# Substitutions in a nanobody directed at a phage tail assembly chaperone

The target is the phage tail assembly chaperone protein (TAC) from Eubacteriales.

Target sequence: MNKTFQWNGEKFYFSALEAETTRKFIPEATKTAKALEDYEKDVVGVGNLLSADDIIAECKIIDAFLDTILGEGAVEKMFKGYDLGERVAATQKLTHLNNAQVKEYGETASKGLFA

Starting nanobody, numbered sequentially along the chain: ELQLVESGGGLVQAGGSLTVSCAASGFTFDYAIIGWSRQAPGKERELVAAILFFGILLYADTVKGRFTISRDNAKNTLYLQMNSLKPEDTAMYYCAKRVLDGNELYDYWGQGTQVTVSG

None of these binders was made or assayed, and all structures and outcomes are predictions.

## 1. T28Y/R98T

The first candidate, T28Y/R98T, ranks far lower than the starting nanobody, which remains the working design. Originally, Thr28 in CDR1 rests against the target's Glu37, and Arg98 in CDR3 lies along the target's helical residues Ile26 and Thr30. The candidate cannot be placed reliably, and neither substitution can be blamed individually.

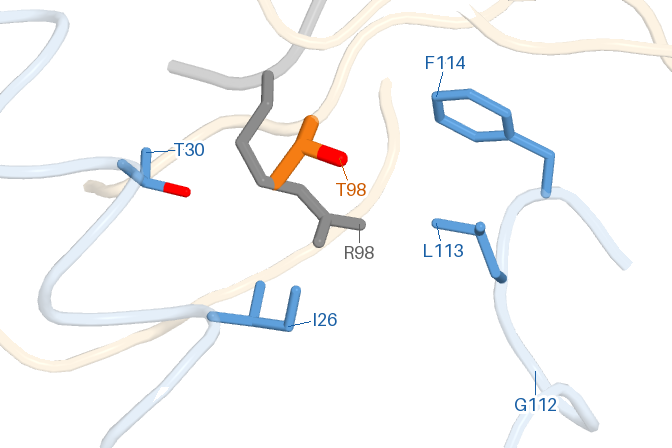
R98T near the target's Ile26, Thr30 and Phe114, with the old side chain gray, the new one orange and target residues blue. Each close-up shows one of several predicted models, with close polar atoms joined by dashes; the description keeps to bonds found in a majority of the models.

## 2. D107V

D107V is expected to hurt binding severely. Asp107 in CDR3 sits against Phe114, in the target's C-terminal loop. Valine might seem a natural neighbour for an aromatic ring, but no dependable complex emerges, and the contacts leave the loss unexplained.

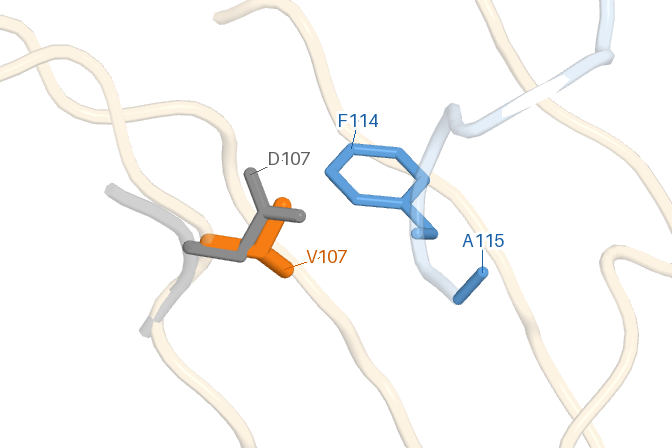
D107V overlaid on the earlier design's pose, beside the target's Phe114 and Ala115.

## 3. G35Y

With G35Y, the nanobody is expected to be a weaker binder. Gly35 in CDR1 only grazes the target's Phe114. The candidate's binding geometry is uncertain, but a tyrosine ring may take up space that glycine leaves for the target.

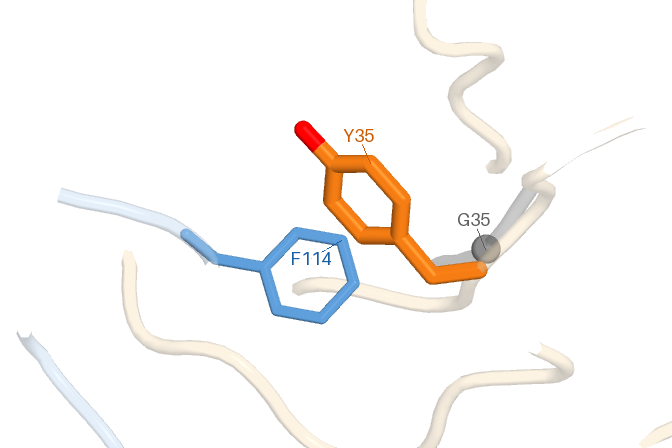
G35Y beside the target's Phe114.

## 4. A32G/I33L

The CDR1 pair A32G/I33L ranks far lower. In the working design, Ala32 brushes the target's Glu37, while Ile33 lies against the target's Ala29 and Thr30. Glycine could loosen the loop, or leucine's different branching could fit the helix poorly, but without a trustworthy pose both ideas are conjecture.

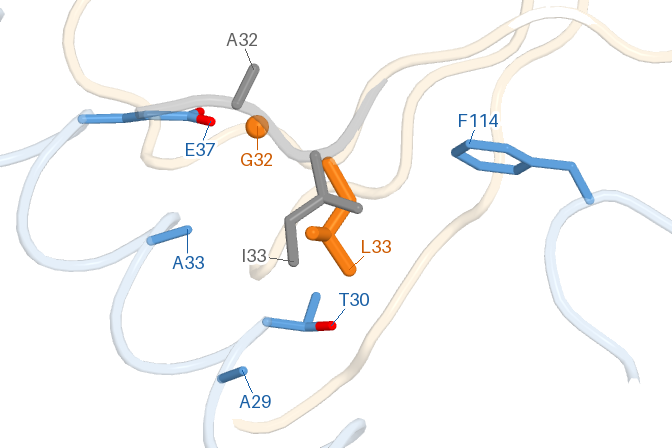
A32G/I33L overlaid on the earlier design's pose, near the target's Ala29, Thr30 and Glu37.

## 5. I56V

I56V is expected to help, and this candidate becomes the working design. Like isoleucine, the valine in CDR2 contacts the target's Gln92, Thr95 and His96. Elsewhere, binder Thr28 gains a backbone hydrogen bond to target Glu37 and binder Tyr31 reaches target Ala33, while binder Lys97 loses its salt bridge to Glu37. The shorter side chain may let the nanobody settle more comfortably against the helices.

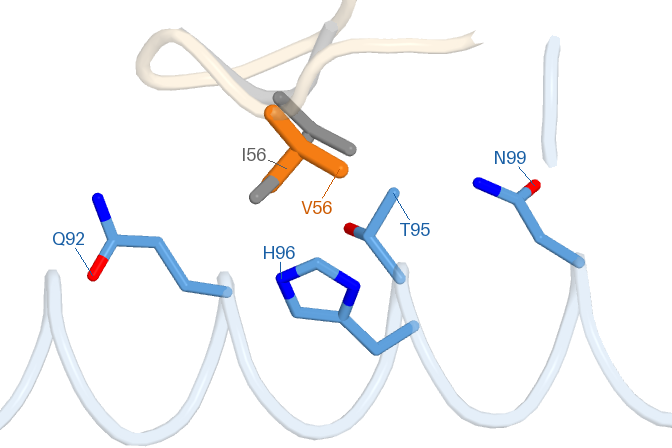
I56V with the target's Gln92, Thr95, His96 and Asn99.

## 6. I34L

I34L ranks about level with the working design and is not retained. Either side chain at this CDR1 position makes only glancing contact with the target's Phe114, which may explain the indifference. Binder Leu47 and Leu58 lose contact with target Ser110 and Ala109, respectively, at no evident cost.

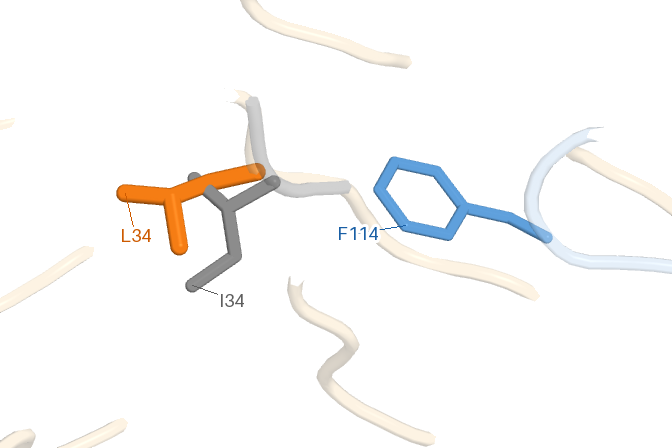
I34L near the target's Phe114.

## 7. D107I

The D107I candidate is expected to be a much weaker binder. In the working design, Asp107 now both touches the target's Phe114 and hydrogen-bonds to its backbone. An isoleucine side chain cannot form that bond, which may matter in this setting, although the new complex is too uncertain to confirm it.

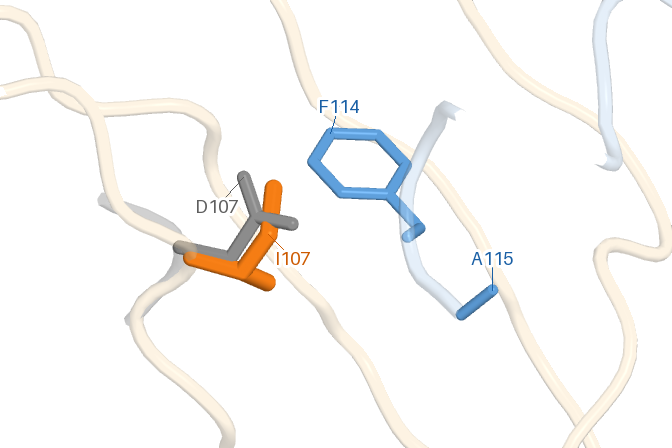
D107I overlaid on the earlier design's pose, with the target's Phe114 and Ala115.

## 8. A96D

A96D ranks far lower. Ala96, at the base of CDR3, presents a methyl group to the target's Phe114. No reliable pose is obtained with aspartate, plausibly because burying a charge against a nonpolar ring costs hydration and returns little.

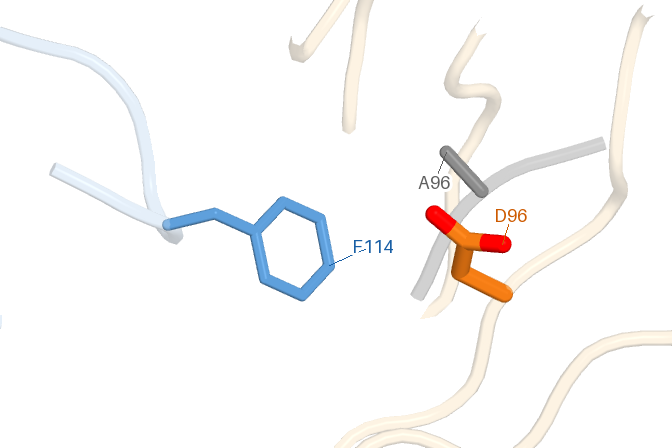
A96D beside the target's Phe114.

## 9. A50Y

A50Y is expected to hurt. Ala50 in CDR2 touches the target's Phe114, whereas tyrosine finds no consistent partner. The binder's Leu52 gains contact with Phe114, but its Ala96 loses contact and its framework Ser37 no longer bonds to that residue's backbone. The added bulk seems to disturb the seating of the target's loop.

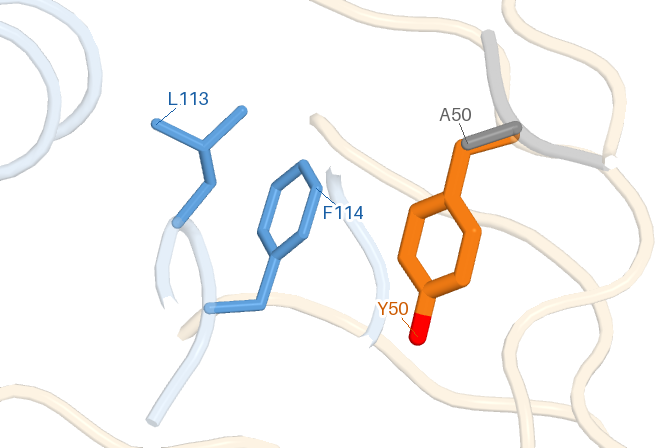
A50Y with the target's Leu113 and Phe114.

## 10. L52I

With L52I, the nanobody ranks far lower. Leu52 in CDR2 leans on the target's Thr95, and its isomer yields no credible binding geometry. Branching closer to the backbone may crowd neighbouring residues, though the contact alone does not account for so large a loss.

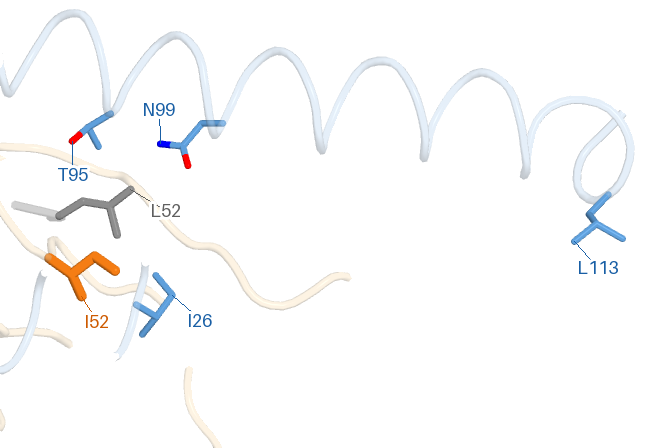
L52I among the target's Ile26, Thr95, Asn99 and Leu113.

## 11. T28R/F53L

T28R/F53L is expected to be a much stronger binder and becomes the working design. Arg28 preserves threonine's packing and backbone hydrogen bond with the target's Glu37 and adds a salt bridge to the target's Glu40. In CDR2, Leu53 keeps phenylalanine's contacts with target Ala29, Thr32 and Ala33 but gives up Phe65 and Thr91. Binder Leu58 also reaches target Asn99, while binder Asp107 loses its hydrogen bond to target Phe114.

The gain could come from a positive charge facing acidic residues, from a smaller side chain fitting the helix more easily, or from both.

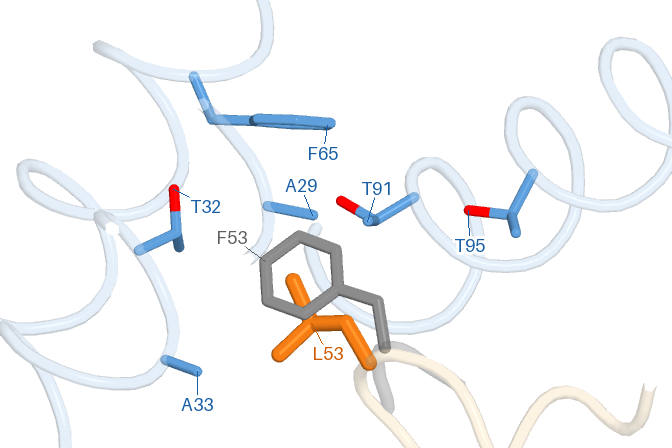
F53L with the target's Ala29, Thr32, Ala33, Phe65 and Thr91.

## 12. R98G/L105H

The CDR3 pair R98G/L105H ranks lower. Arg98 spans the target's Ile26, Leu113 and Phe114, and Leu105 covers the target's Pro27 and Thr30, but neither replacement holds a lasting contact. The nanobody shifts, and its Arg28 leaves target Glu37. Losing aliphatic surface at these positions probably deprives CDR3 of its footing.

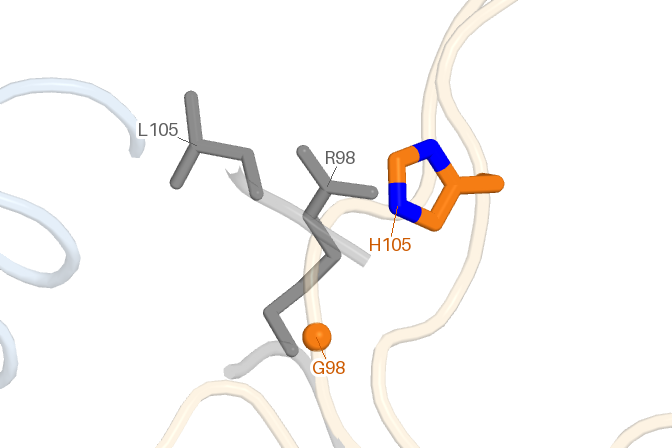
R98G/L105H with the old binder overlaid on the new pose, where no target residue is near enough to draw.

## 13. A50Y

In the updated working design, A50Y is again expected to hurt. This time tyrosine does touch the target's Phe114, as alanine did, yet the binder's Ser37 hydrogen bond and Ala96 contact to that residue again disappear. The repetition suggests that position 50 needs to stay small.

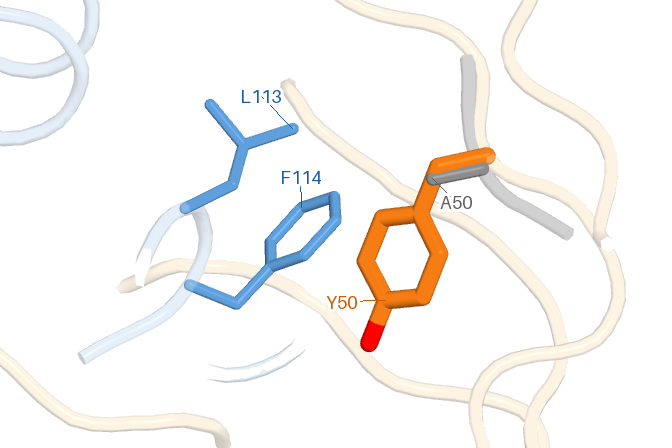
A50Y near the target's Leu113 and Phe114.

## 14. F54M

The F54M candidate is expected to be a far weaker binder. Phe54 in CDR2 nestles among the target's Leu36, Ile62, Val88, Thr91 and Gln92. Methionine retains the backbone hydrogen bond to Gln92 but loses the packing against that residue and Leu36. A slender, flexible chain apparently fills this largely hydrophobic pocket less well than a broad ring.

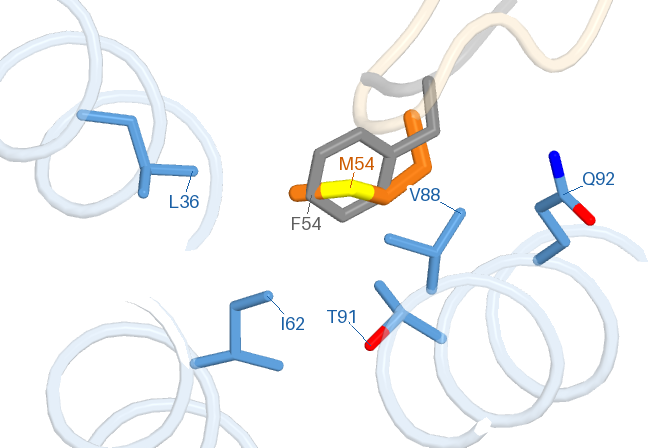
F54M among the target's Leu36, Ile62, Val88, Thr91 and Gln92.

## 15. I34F/L100F/D107P

I34F/L100F/D107P ranks far lower. Binder positions 34 and 107 both lose touch with the target's Phe114. At position 100 in CDR3, phenylalanine keeps leucine's contact with target Lys34 but trades Lys31 for Thr30. The nanobody also moves, separating its Arg28 from target Glu37. Proline may distort CDR3 and the rings may cause crowding, but their effects cannot be separated.

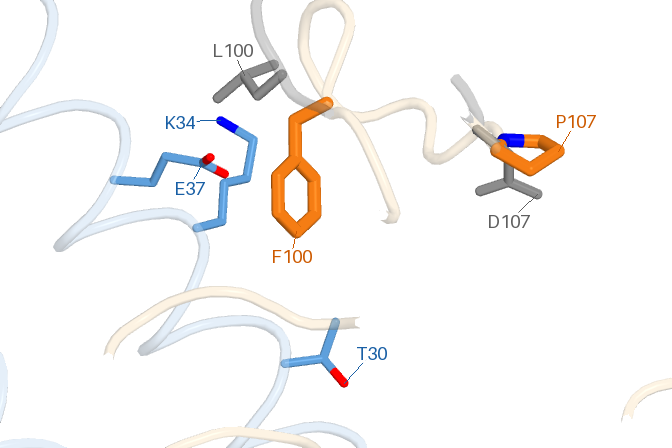
L100F/D107P with the old binder overlaid on the new pose, near the target's Thr30, Lys34 and Glu37.

## 16. R28T/D30R/D107V

R28T/D30R/D107V ranks higher and is carried forward. The restored Thr28 keeps its hold on the target's Glu37 but lacks the salt bridge to Glu40. Arg30 in CDR1 just reaches Glu40, where aspartate had no stable contact, so the charge reversal may suit this acidic patch. Val107, like aspartate, contacts the target's Phe114. The binder's Leu47 and Leu52 now meet target Leu113, and its Arg98 bonds to that residue's backbone, although the hydrogen bond from binder Ser37 is lost.

D107V alone ranked far lower in candidate 2, so its effect appears to depend on the surrounding sequence. None of the three substitutions can be credited separately.

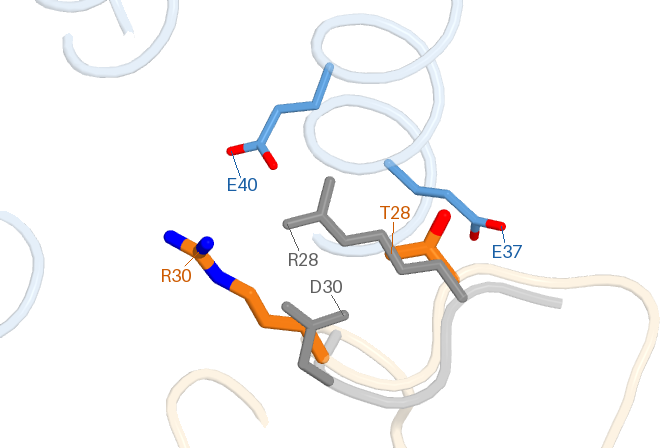
R28T/D30R beside the target's Glu37 and Glu40.

## The final design and the preferences of the target

Candidate 16 is the best overall. It differs from the start by D30R/F53L/I56V/D107V and is expected to be a much stronger binder, with a confidently modelled interface.

Final sequence: ELQLVESGGGLVQAGGSLTVSCAASGFTFRYAIIGWSRQAPGKERELVAAILLFGVLLYADTVKGRFTISRDNAKNTLYLQMNSLKPEDTAMYYCAKRVLDGNELYVYWGQGTQVTVSG

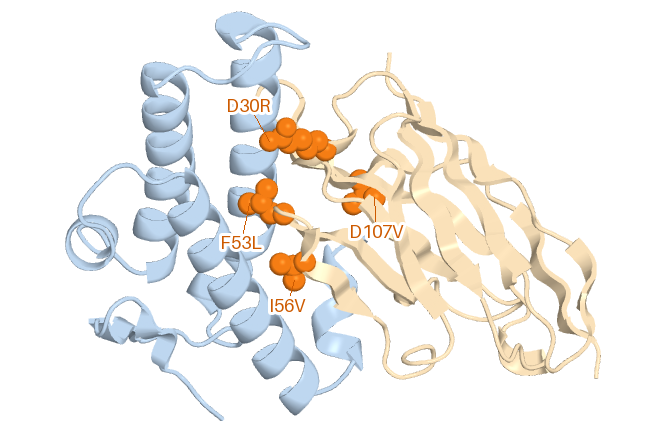
The whole final complex, with the target pale blue, the binder pale orange and side chains that differ from the start as orange spheres.

The predictions favor a binder that fits the target's helices closely while cradling its terminal loop. In CDR2, they prefer phenylalanine to methionine in the pocket at position 54, leucine to isoleucine at 52, and valine to isoleucine at 56. Leucine at 53 and an arginine at 28 or 30, near the target's Glu40, are supported only as parts of combinations. Binder Tyr31, never varied, also bonds to Glu40.

Binder Ile33, Arg98, Leu100 and Leu105 supply aliphatic surface along the target helix from Ile26 to Lys34. They seem worth keeping, although each was replaced only alongside other substitutions.

Around the target's Phe114, the predictions favor small binder residues at 35, 50 and 96, with framework Leu47 and Trp109 adding hydrophobic contact. Position 107 accepts valine in the final context but is otherwise risky to alter. The changes to avoid here are bulk at 35 or 50 and a negative charge at 96.